# Design review: a nanobody against a molybdopterin synthase subunit

The target is the molybdopterin synthase sulfur carrier subunit from Gammaproteobacteria.

Target sequence: MKVKVVYLARLSEDIKKSEEYVDIKDGTKISGLYDFLGLGAYGYDIFAAQNAVHASFDSIIRDNDEIAFFPTITGG

Starting nanobody, numbered sequentially along the chain: EVQLVESGGGLVQPGGSLTLSCAASGFIFSKSLMAWYRQAPGKKRELVAGITDDGYRFYMDSVKGRFTISRDNAKNSVYLQMNSLRAEDTAVYYCAADSWDPEDPDEASDYWGQGTLVTVSS

Predicted complex (target, then binder):
């Protein structure tokens, strides 16, 4: 299935992309997409939004979804 | 010195509306992810809504359609319009920023306001 990935805030600068399209296996969770894209390498916590709704990494991605990734804000 | 100053909290009836404002200073506001978080008594702080420097908006599921986040870079301000308020929206609401320096992209800083109380009660 085809998924639009959007990189936001400083993540866009670090990965040097603003967006890309990815073809993934049906039933893939956001955690699986995160791992596929190697987003753990940047050393900060990342949120996801699925069609502009903050989403758990356990959420199942549907065909033609838009998944946005961006850094979390950690409280002090 | 970084400051985030929330305002607009108060007591409101169920179904009512409030607008929260957050005035920011001391960092590059136009290069920040701005967000509203809330914390109810005895609960963990949770993300309510966010807006990126590019203007991409996102919401927690329970508030989408009722709350609208916006920003005004000329006024260094972020807003949360809260409509159709419910008792479960009662919390201290915090403005937060994830700011980064384009000259040093490995340097990121997060900032928090002191919070403004919203009470939704009959």
């Amino acid at each position: 299935m085809k998924v639009k990935v959007v990189y936001l805030a400083r993540l866009s600068e670090d990965i040097k992309k603003s967006e890309e399209y990815v073809d993934i296996k049906d039933g893939t969770k956001i955690s699986g997409l995160y791992d596929f894209l190697g987003l753990g390498a940047y050393g900060y916590d990342i949120f996801a939004a699925q069609n502009a709704v903050h989403a758990s990494f356990d959420s199942i991605i549907r065909d033609n979804d838009e998944i946005a990734f961006f850094p979390t804000i950690t409280g002090g | 010195e970084v400051q985030l100053v929330e305002s607009g909290g108060g007591l409101v009836q169920p179904g009512g509306s409030l607008t929260l404002s957050c005035a920011a200073s001391g960092f590059i506001f136009s290069k920040s992810l701005m967000a509203w978080y809330r914390q109810a008594p005895g609960k963990k702080r949770e993300l309510v809504a966010g807006i990126t420097d590019d203007g991409y908006r996102f919401y927690m599921d329970s508030v989408k359609g009722r709350f609208t986040i916006s920003r005004d870079n000329a006024k260094n301000s972020v807003y949360l319009q809260m409509n159709s308020l419910r008792a479960e929206d009662t919390a201290v609401y915090y403005c937060a920023a994830d700011s980064w320096d384009p000259e040093d992209p490995d340097e990121a800083s997060d900032y928090w306001g002191q919070g403004t109380l919203v009470t939704v009660s009959s």

All structures and binding changes here are computed predictions, not measurements.

## 1. Trp100→Tyr

Trp100, in the binder's CDR3, lies against target Ala9, Arg10 and Glu13. Predicted affinity is essentially unchanged with tyrosine, so the starting design remains the incumbent. Tyr100 keeps only the Ala9 contact, and binder Pro105 loses its backbone hydrogen bond to target Arg10, yet the smaller aromatic ring seems adequate.

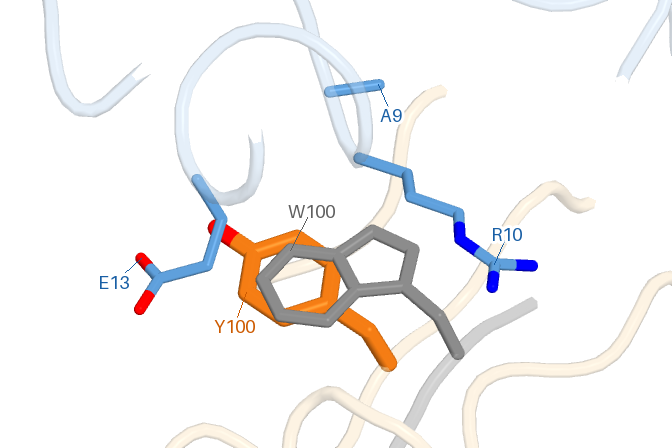
Trp100→Tyr, with the old side chain gray, the new one orange, and target Ala9, Arg10 and Glu13 blue. Throughout, dashed lines are the polar contacts of just the one model drawn; some don't hold up in repeat predictions, and the text doesn't count them.

## 2. Asp106→Ala

Asp106 of CDR3 only grazes target Arg10. Alanine brings a large predicted gain, and this variant becomes the incumbent. The Ala106 backbone hydrogen-bonds to Arg10, and binder Lys31 forms a salt bridge with target Glu13. Removing a negative charge near the acidic residues of this target helix probably helps the loop settle.

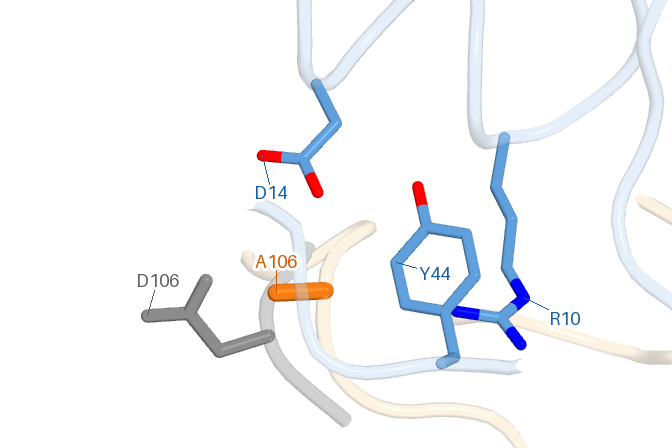
Asp106→Ala beside target Arg10, Asp14 and Tyr44.

## 3. Tyr56→Gln/Trp100→Tyr

Tyr56 of CDR2 covers target Val6, Leu8 and Ala68 and hydrogen-bonds to Glu66, while binder Trp100 now hydrogen-bonds to target Glu13. The pair is expected to reduce affinity sharply. No reliable bound structure emerges. Since Tyr100 is tolerated in variant 1, losing the ring at 56 is the likelier cause.

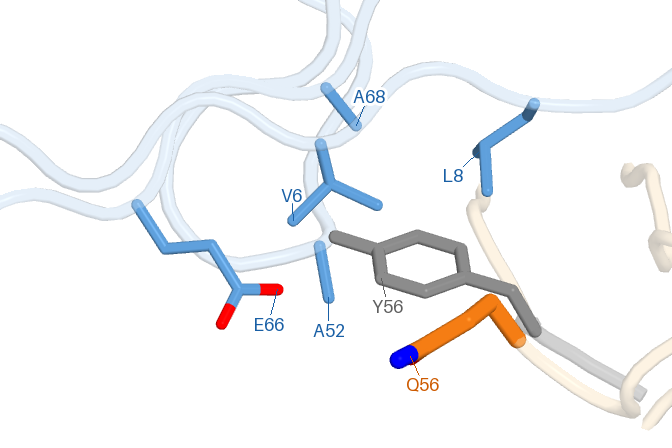
Tyr56→Gln with target Val6, Leu8, Ala52, Glu66 and Ala68.

## 4. Thr52→Ala/Asp98→Tyr

Thr52 of CDR2 touches target Leu8, and Asp98 of CDR3 meets target Ile73 and forms a salt bridge with Arg10. The result is a predicted gain, and both changes enter the incumbent. Binder Ala52 still reaches Leu8, while Tyr98 trades the salt bridge for packing across target Arg10, Pro71 and Ile73. This variant alone cannot apportion the credit.

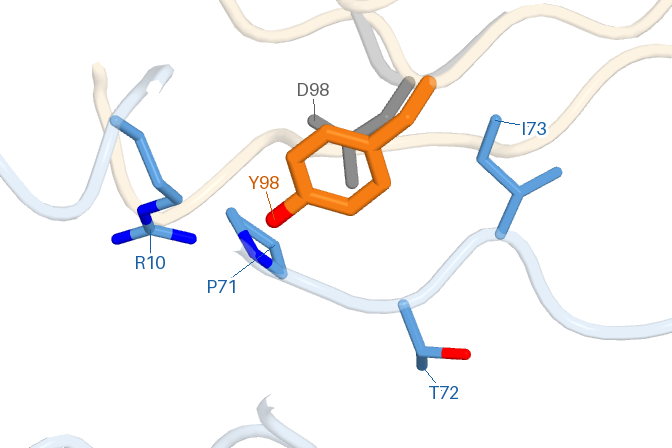
Asp98→Tyr among target Arg10, Pro71, Thr72 and Ile73.

## 5. Tyr59→Val/Ala97→Gln/Trp100→Gly

Binder Tyr59 pairs backbone to backbone with target Ala52 and His54. In CDR3, Ala97 brushes target Ile73 and Trp100 rests on the helix. A large predicted loss follows. Val59 keeps the backbone bonds, but the binder shifts and Gly100 leaves the helix. Glycine's lack of a side chain is a plausible cause, though it is not isolated.

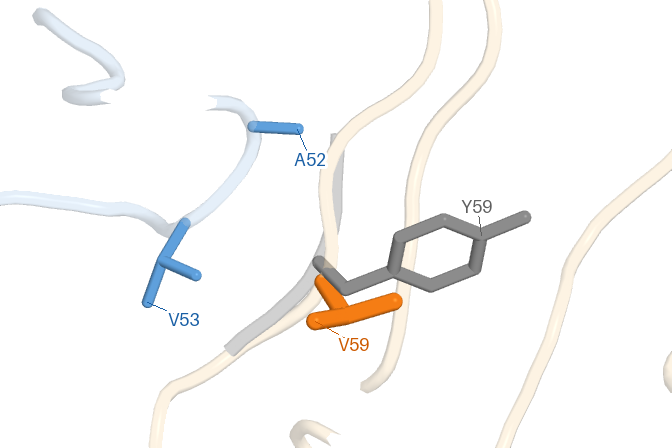
Tyr59→Val next to target Ala52 and Val53.

## 6. Tyr98→Asp/Ala106→Asp/Ala108→Ser

In CDR3, Tyr98 spans target Arg10, Pro71 and Ile73, while both alanines skim Arg10. These changes are expected to reduce affinity. Ser108 gains a hydrogen bond to Arg10, but Asp106 sits near target Asp14. Repulsion between those carboxylates would fit both this result and variant 2.

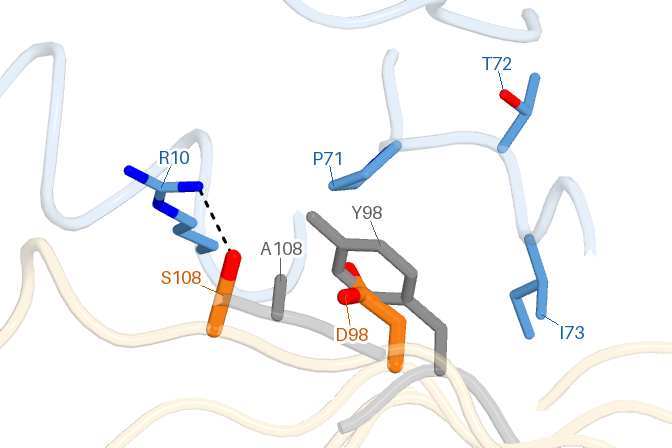
Tyr98→Asp/Ala108→Ser with target Arg10, Pro71, Thr72 and Ile73.

## 7. Lys31→Asn/Tyr59→Lys

Lys31 of CDR1 pairs with target Glu13, and Tyr59 of CDR2 bonds to the target backbone. The model predicts a loss. Lys59 preserves the backbone bonds, but Asn31 scarcely reaches Glu13, and binder Lys64 loses its hydrogen bond to target Asn51. The missing salt bridge may be part of the cost.

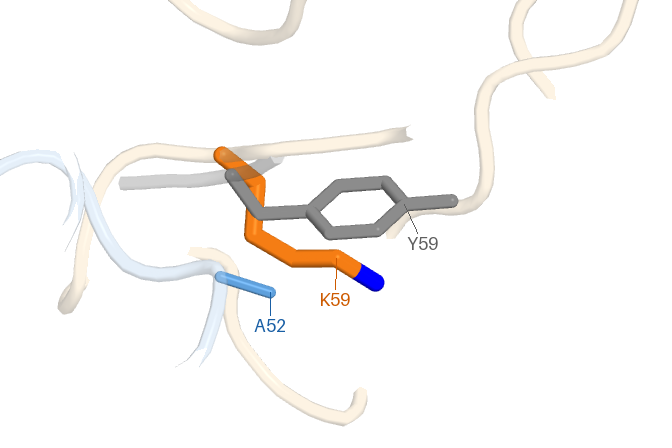
Tyr59→Lys beside target Ala52.

## 8. Phe58→Gly/Trp100→Phe

Phe58 of CDR2 nestles among target Leu8, Ala49, Ala52 and Phe70, while binder Trp100 covers the helix. Predicted affinity falls steeply. The binder docks differently, with Gly58 making no lasting contact and Phe100 moving to target Phe47 and Thr72. Losing the ring at 58 probably removes a hydrophobic anchor.

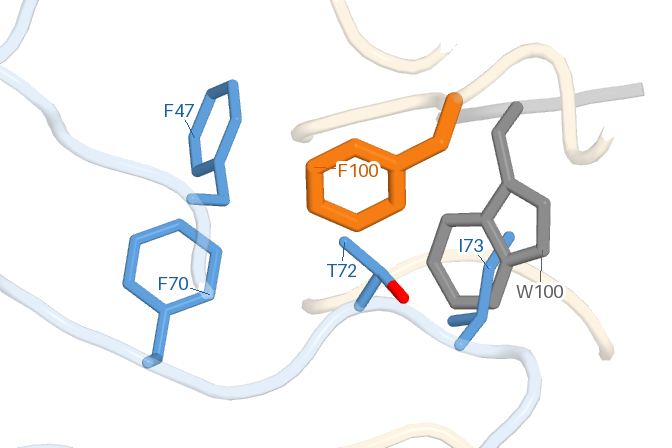
Trp100→Phe with target Phe47, Phe70, Thr72 and Ile73, the old binder overlaid on the new pose.

## 9. Lys31→His/Tyr98→Arg

Binder Lys31 supplies the salt bridge to target Glu13, and binder Tyr98 lies alongside target Arg10. Replacing both gives a large predicted loss. His31 hardly meets Glu13. Arg98 hydrogen-bonds to the target Thr72 backbone but puts positive charge beside Arg10, so lost attraction and added repulsion may compound.

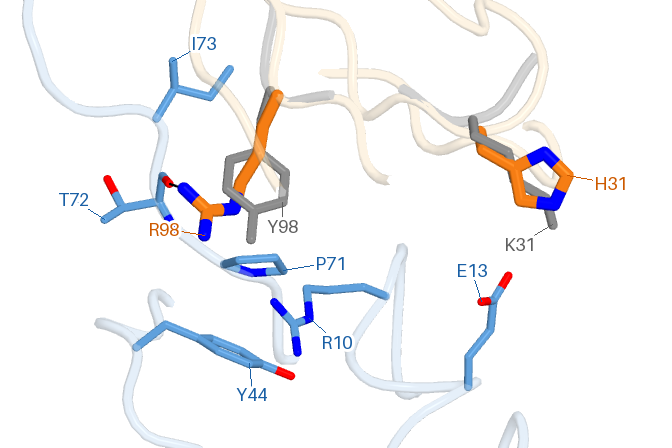
Lys31→His/Tyr98→Arg with target Arg10, Glu13, Tyr44, Pro71, Thr72 and Ile73.

## 10. Tyr98→Asp/Ser99→Thr/Trp100→Tyr

In CDR3, Tyr98 and Trp100 both touch target Arg10, while Ser99 has no stable partner on the target. The variant is expected to reduce affinity. Asp98 regains its salt bridge, but Tyr100 lacks tryptophan's contact with target Ala9 and hydrogen bond to Glu13. Binder Lys31 and Pro105 also lose their bonds to the helix, suggesting that several small costs accumulate.

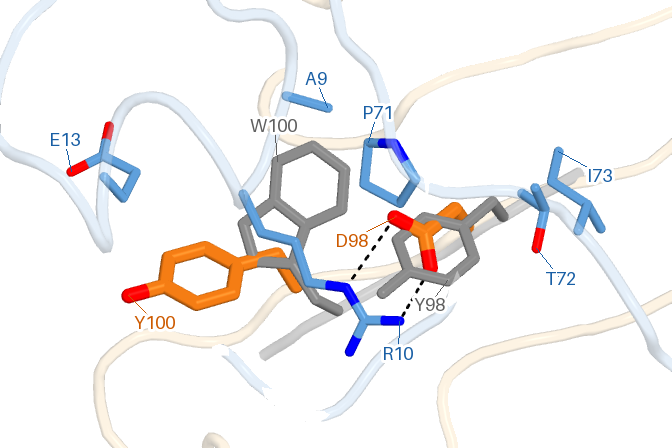
Tyr98→Asp/Trp100→Tyr with target Ala9, Arg10, Glu13, Pro71, Thr72 and Ile73.

## 11. Leu33→Ile/Asp53→Glu/Phe58→Met

Leu33 of CDR1 contacts target Ala9, Phe70 and Ile73. In CDR2, Asp53 lies near target Glu13 and Phe58 fills its hydrophobic patch. The predicted loss is large. The binder shifts, leaving Ile33 with only target Phe70 and Met58 with only target Leu8, while Glu53 grazes Ile73. Shape seems to matter here even when chemical character is conserved.

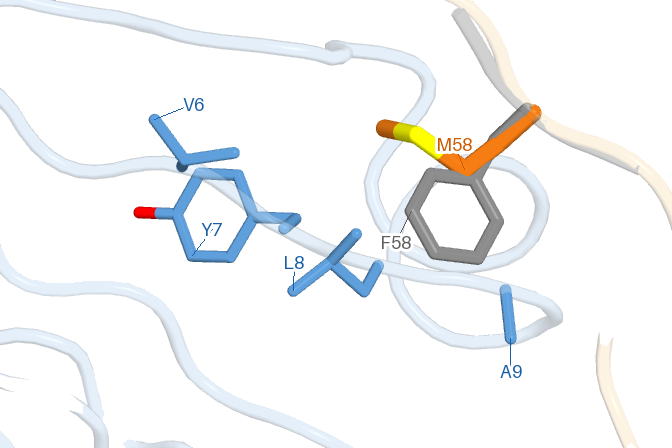
Phe58→Met with target Val6, Tyr7, Leu8 and Ala9, the old binder overlaid on the new pose.

## 12. Asp54→Gly/Arg57→Gln/Trp100→Leu

Binder Asp54 and Arg57 lightly touch target Leu8 and Ala52, respectively, whereas Trp100 spans target Ala9, Arg10 and Glu13. Affinity is expected to drop greatly. Leu100 retains only Arg10, and the binder's Lys31 salt bridge disappears. Leucine may be a poor substitute for a flat ring, although the CDR2 changes could contribute.

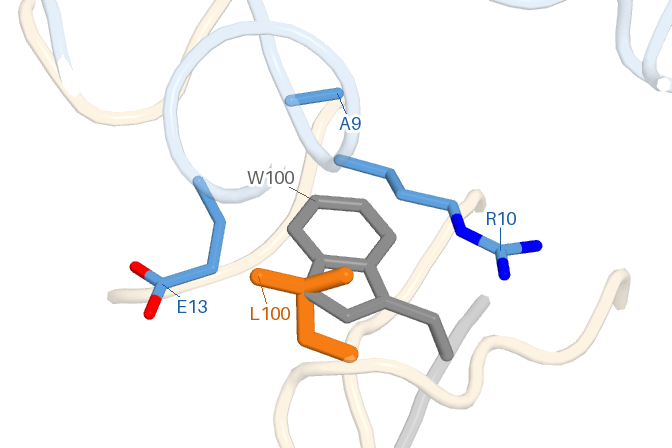
Trp100→Leu against target Ala9, Arg10 and Glu13.

## 13. Asp110→His

Asp110 of CDR3 touches target Ile73 and hydrogen-bonds to both the backbone and side chain of Thr74. This single change produces a large predicted loss. The model cannot place the binder confidently, which suggests that histidine disrupts the hold on the target's C-terminal tail in this version of CDR3.

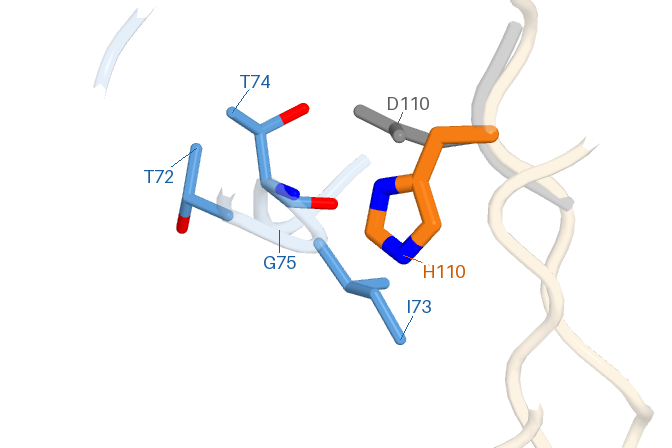
Asp110→His overlaid on the incumbent's pose, with target Thr72, Ile73, Thr74 and Gly75.

## 14. Tyr98→Asp

Binder Tyr98 rests against target Arg10, Pro71 and Ile73. Restoring aspartate leaves predicted affinity about level, and the incumbent keeps Tyr98. The returning salt bridge to Arg10 apparently offsets the lost ring. This points to Thr52→Ala as the likelier source of the gain in variant 4.

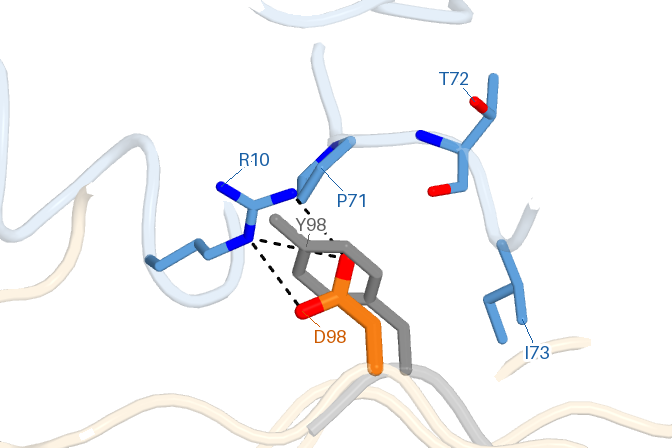
Tyr98→Asp among target Arg10, Pro71, Thr72 and Ile73.

## 15. Ala52→Ile

Binder Ala52 presents its methyl group to target Leu8. Isoleucine is expected to reduce affinity severely. It still touches Leu8, but binder Tyr56 and Asp110 lose packing against target Val6 and Thr74, respectively. Together with the threonine comparison, this suggests there is little room for a branched side chain.

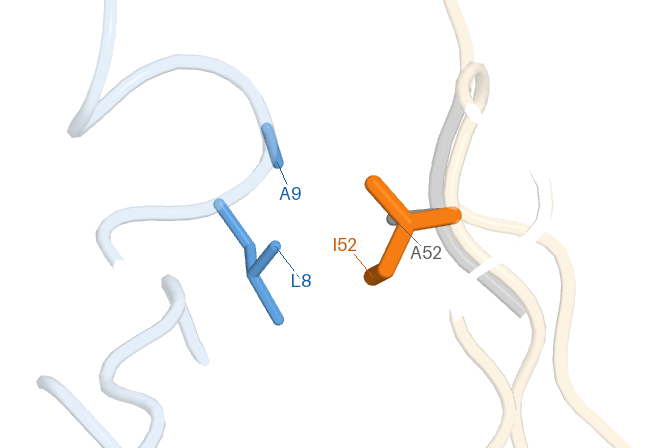
Ala52→Ile beside target Leu8 and Ala9.

## 16. Leu33→Met/Asp53→Tyr

Binder Leu33 sits among target Ala9, Phe70 and Ile73, and binder Asp53 lies close to the like charge of target Glu13. The outcome is a large predicted loss. No dependable pose is found, so contacts cannot explain it, though either longer side chain might crowd the interface.

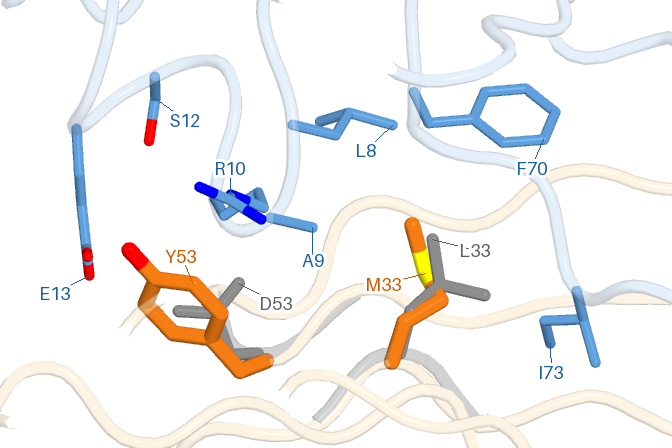
Leu33→Met/Asp53→Tyr overlaid on the incumbent's pose, with target Leu8, Ala9, Arg10, Ser12, Glu13, Phe70 and Ile73.

## 17. Trp100→Ile/Asp110→Met

Binder Trp100 hydrogen-bonds to target Glu13 on the helix, and binder Asp110 to target Thr74 on the tail. Modelled affinity declines steeply. The binder's placement becomes uncertain, perhaps because two nonpolar side chains give up hydrogen bonding at both sites at once.

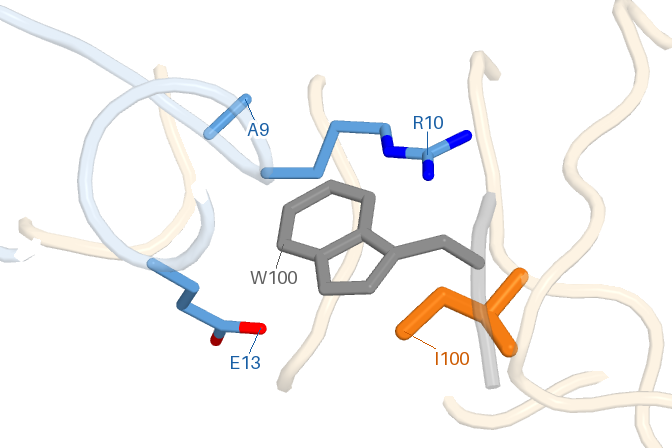
Trp100→Ile overlaid on the incumbent's pose, with target Ala9, Arg10 and Glu13.

## 18. Tyr56→Phe/Ala97→Leu

Binder Tyr56 hydrogen-bonds to target Glu66, while binder Ala97 just reaches target Ile73. Together the changes cause a large predicted loss. Phe56 keeps the ring's packing but has no hydroxyl for Glu66, and Leu97 makes no persistent target contact. The lost bond, extra bulk at the base of CDR3, or both could be responsible.

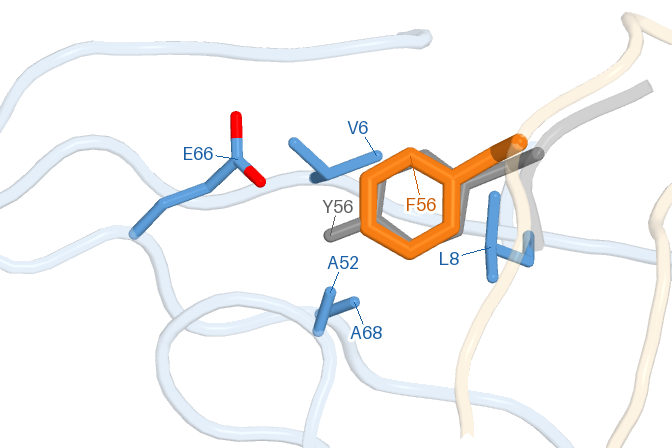
Tyr56→Phe with target Val6, Leu8, Ala52, Glu66 and Ala68.

## 19. Tyr98→Gln/Trp100→Tyr/Asp110→His

In CDR3, Tyr98 contacts target Arg10, Pro71 and Ile73, Trp100 lies on the helix, and Asp110 holds target Thr74. The combination is expected to enhance affinity and becomes the incumbent. Gln98 keeps the packing and adds a hydrogen bond to the target Thr72 backbone. Tyr100 covers target Ala9, Arg10 and Glu13, His110 reproduces the bonds to Thr74, and binder Arg45 bonds to the target Gly75 backbone.

His110 alone gives a large predicted loss and Tyr100 alone is neutral in the starting design, so the changes appear to depend on one another. Smaller residues at 98 and 100 may leave room for histidine, but no variant isolates that effect.

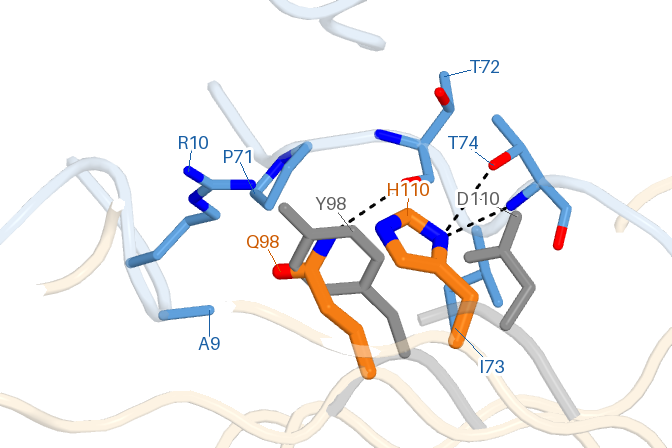
Tyr98→Gln/Asp110→His with target Ala9, Arg10, Pro71, Thr72, Ile73 and Thr74.

## The final design and what this target wants

Variant 19 is the best overall, with a confidently modelled interface and a large predicted gain over the start. It carries Thr52→Ala/Asp98→Gln/Trp100→Tyr/Asp106→Ala/Asp110→His.

Final sequence: EVQLVESGGGLVQPGGSLTLSCAASGFIFSKSLMAWYRQAPGKKRELVAGIADDGYRFYMDSVKGRFTISRDNAKNSVYLQMNSLRAEDTAVYYCAAQSYDPEDPAEASHYWGQGTLVTVSS

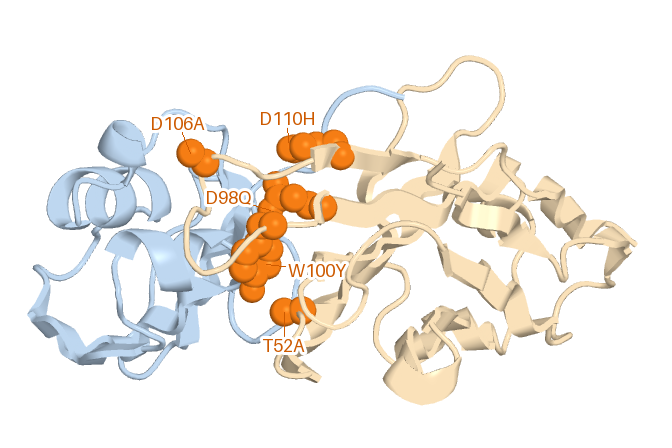
The final complex, with the target pale blue, the binder pale orange and side chains that differ from the start as orange spheres.

The predictions favor a CDR2 that fits closely around target Leu8: a small alanine at 52, tyrosine at 56 bonding to target Glu66, and phenylalanine at 58 reaching target Phe70. Binder position 59 pairs through its backbone, and Leu33 extends the hydrophobic surface to target Ile73. The evidence for 33, 56 and 58 comes only from combined changes.

At the target helix, the predictions favor a binder with tryptophan or tyrosine at 100 and alanine rather than aspartate at 106. Toward the tail, binder position 98 accepts aspartate, tyrosine or, in the final combination, glutamine. Position 110 does best when it hydrogen-bonds to target Thr74, with framework Trp112 lying along the same tail.

The clearest things to avoid are branched bulk at binder 52, negative charge at 106, and His110 without its accompanying CDR3 changes. Arginine at 98 and loss of the ring at 56, 58 or 100 appear only in variants with large predicted losses.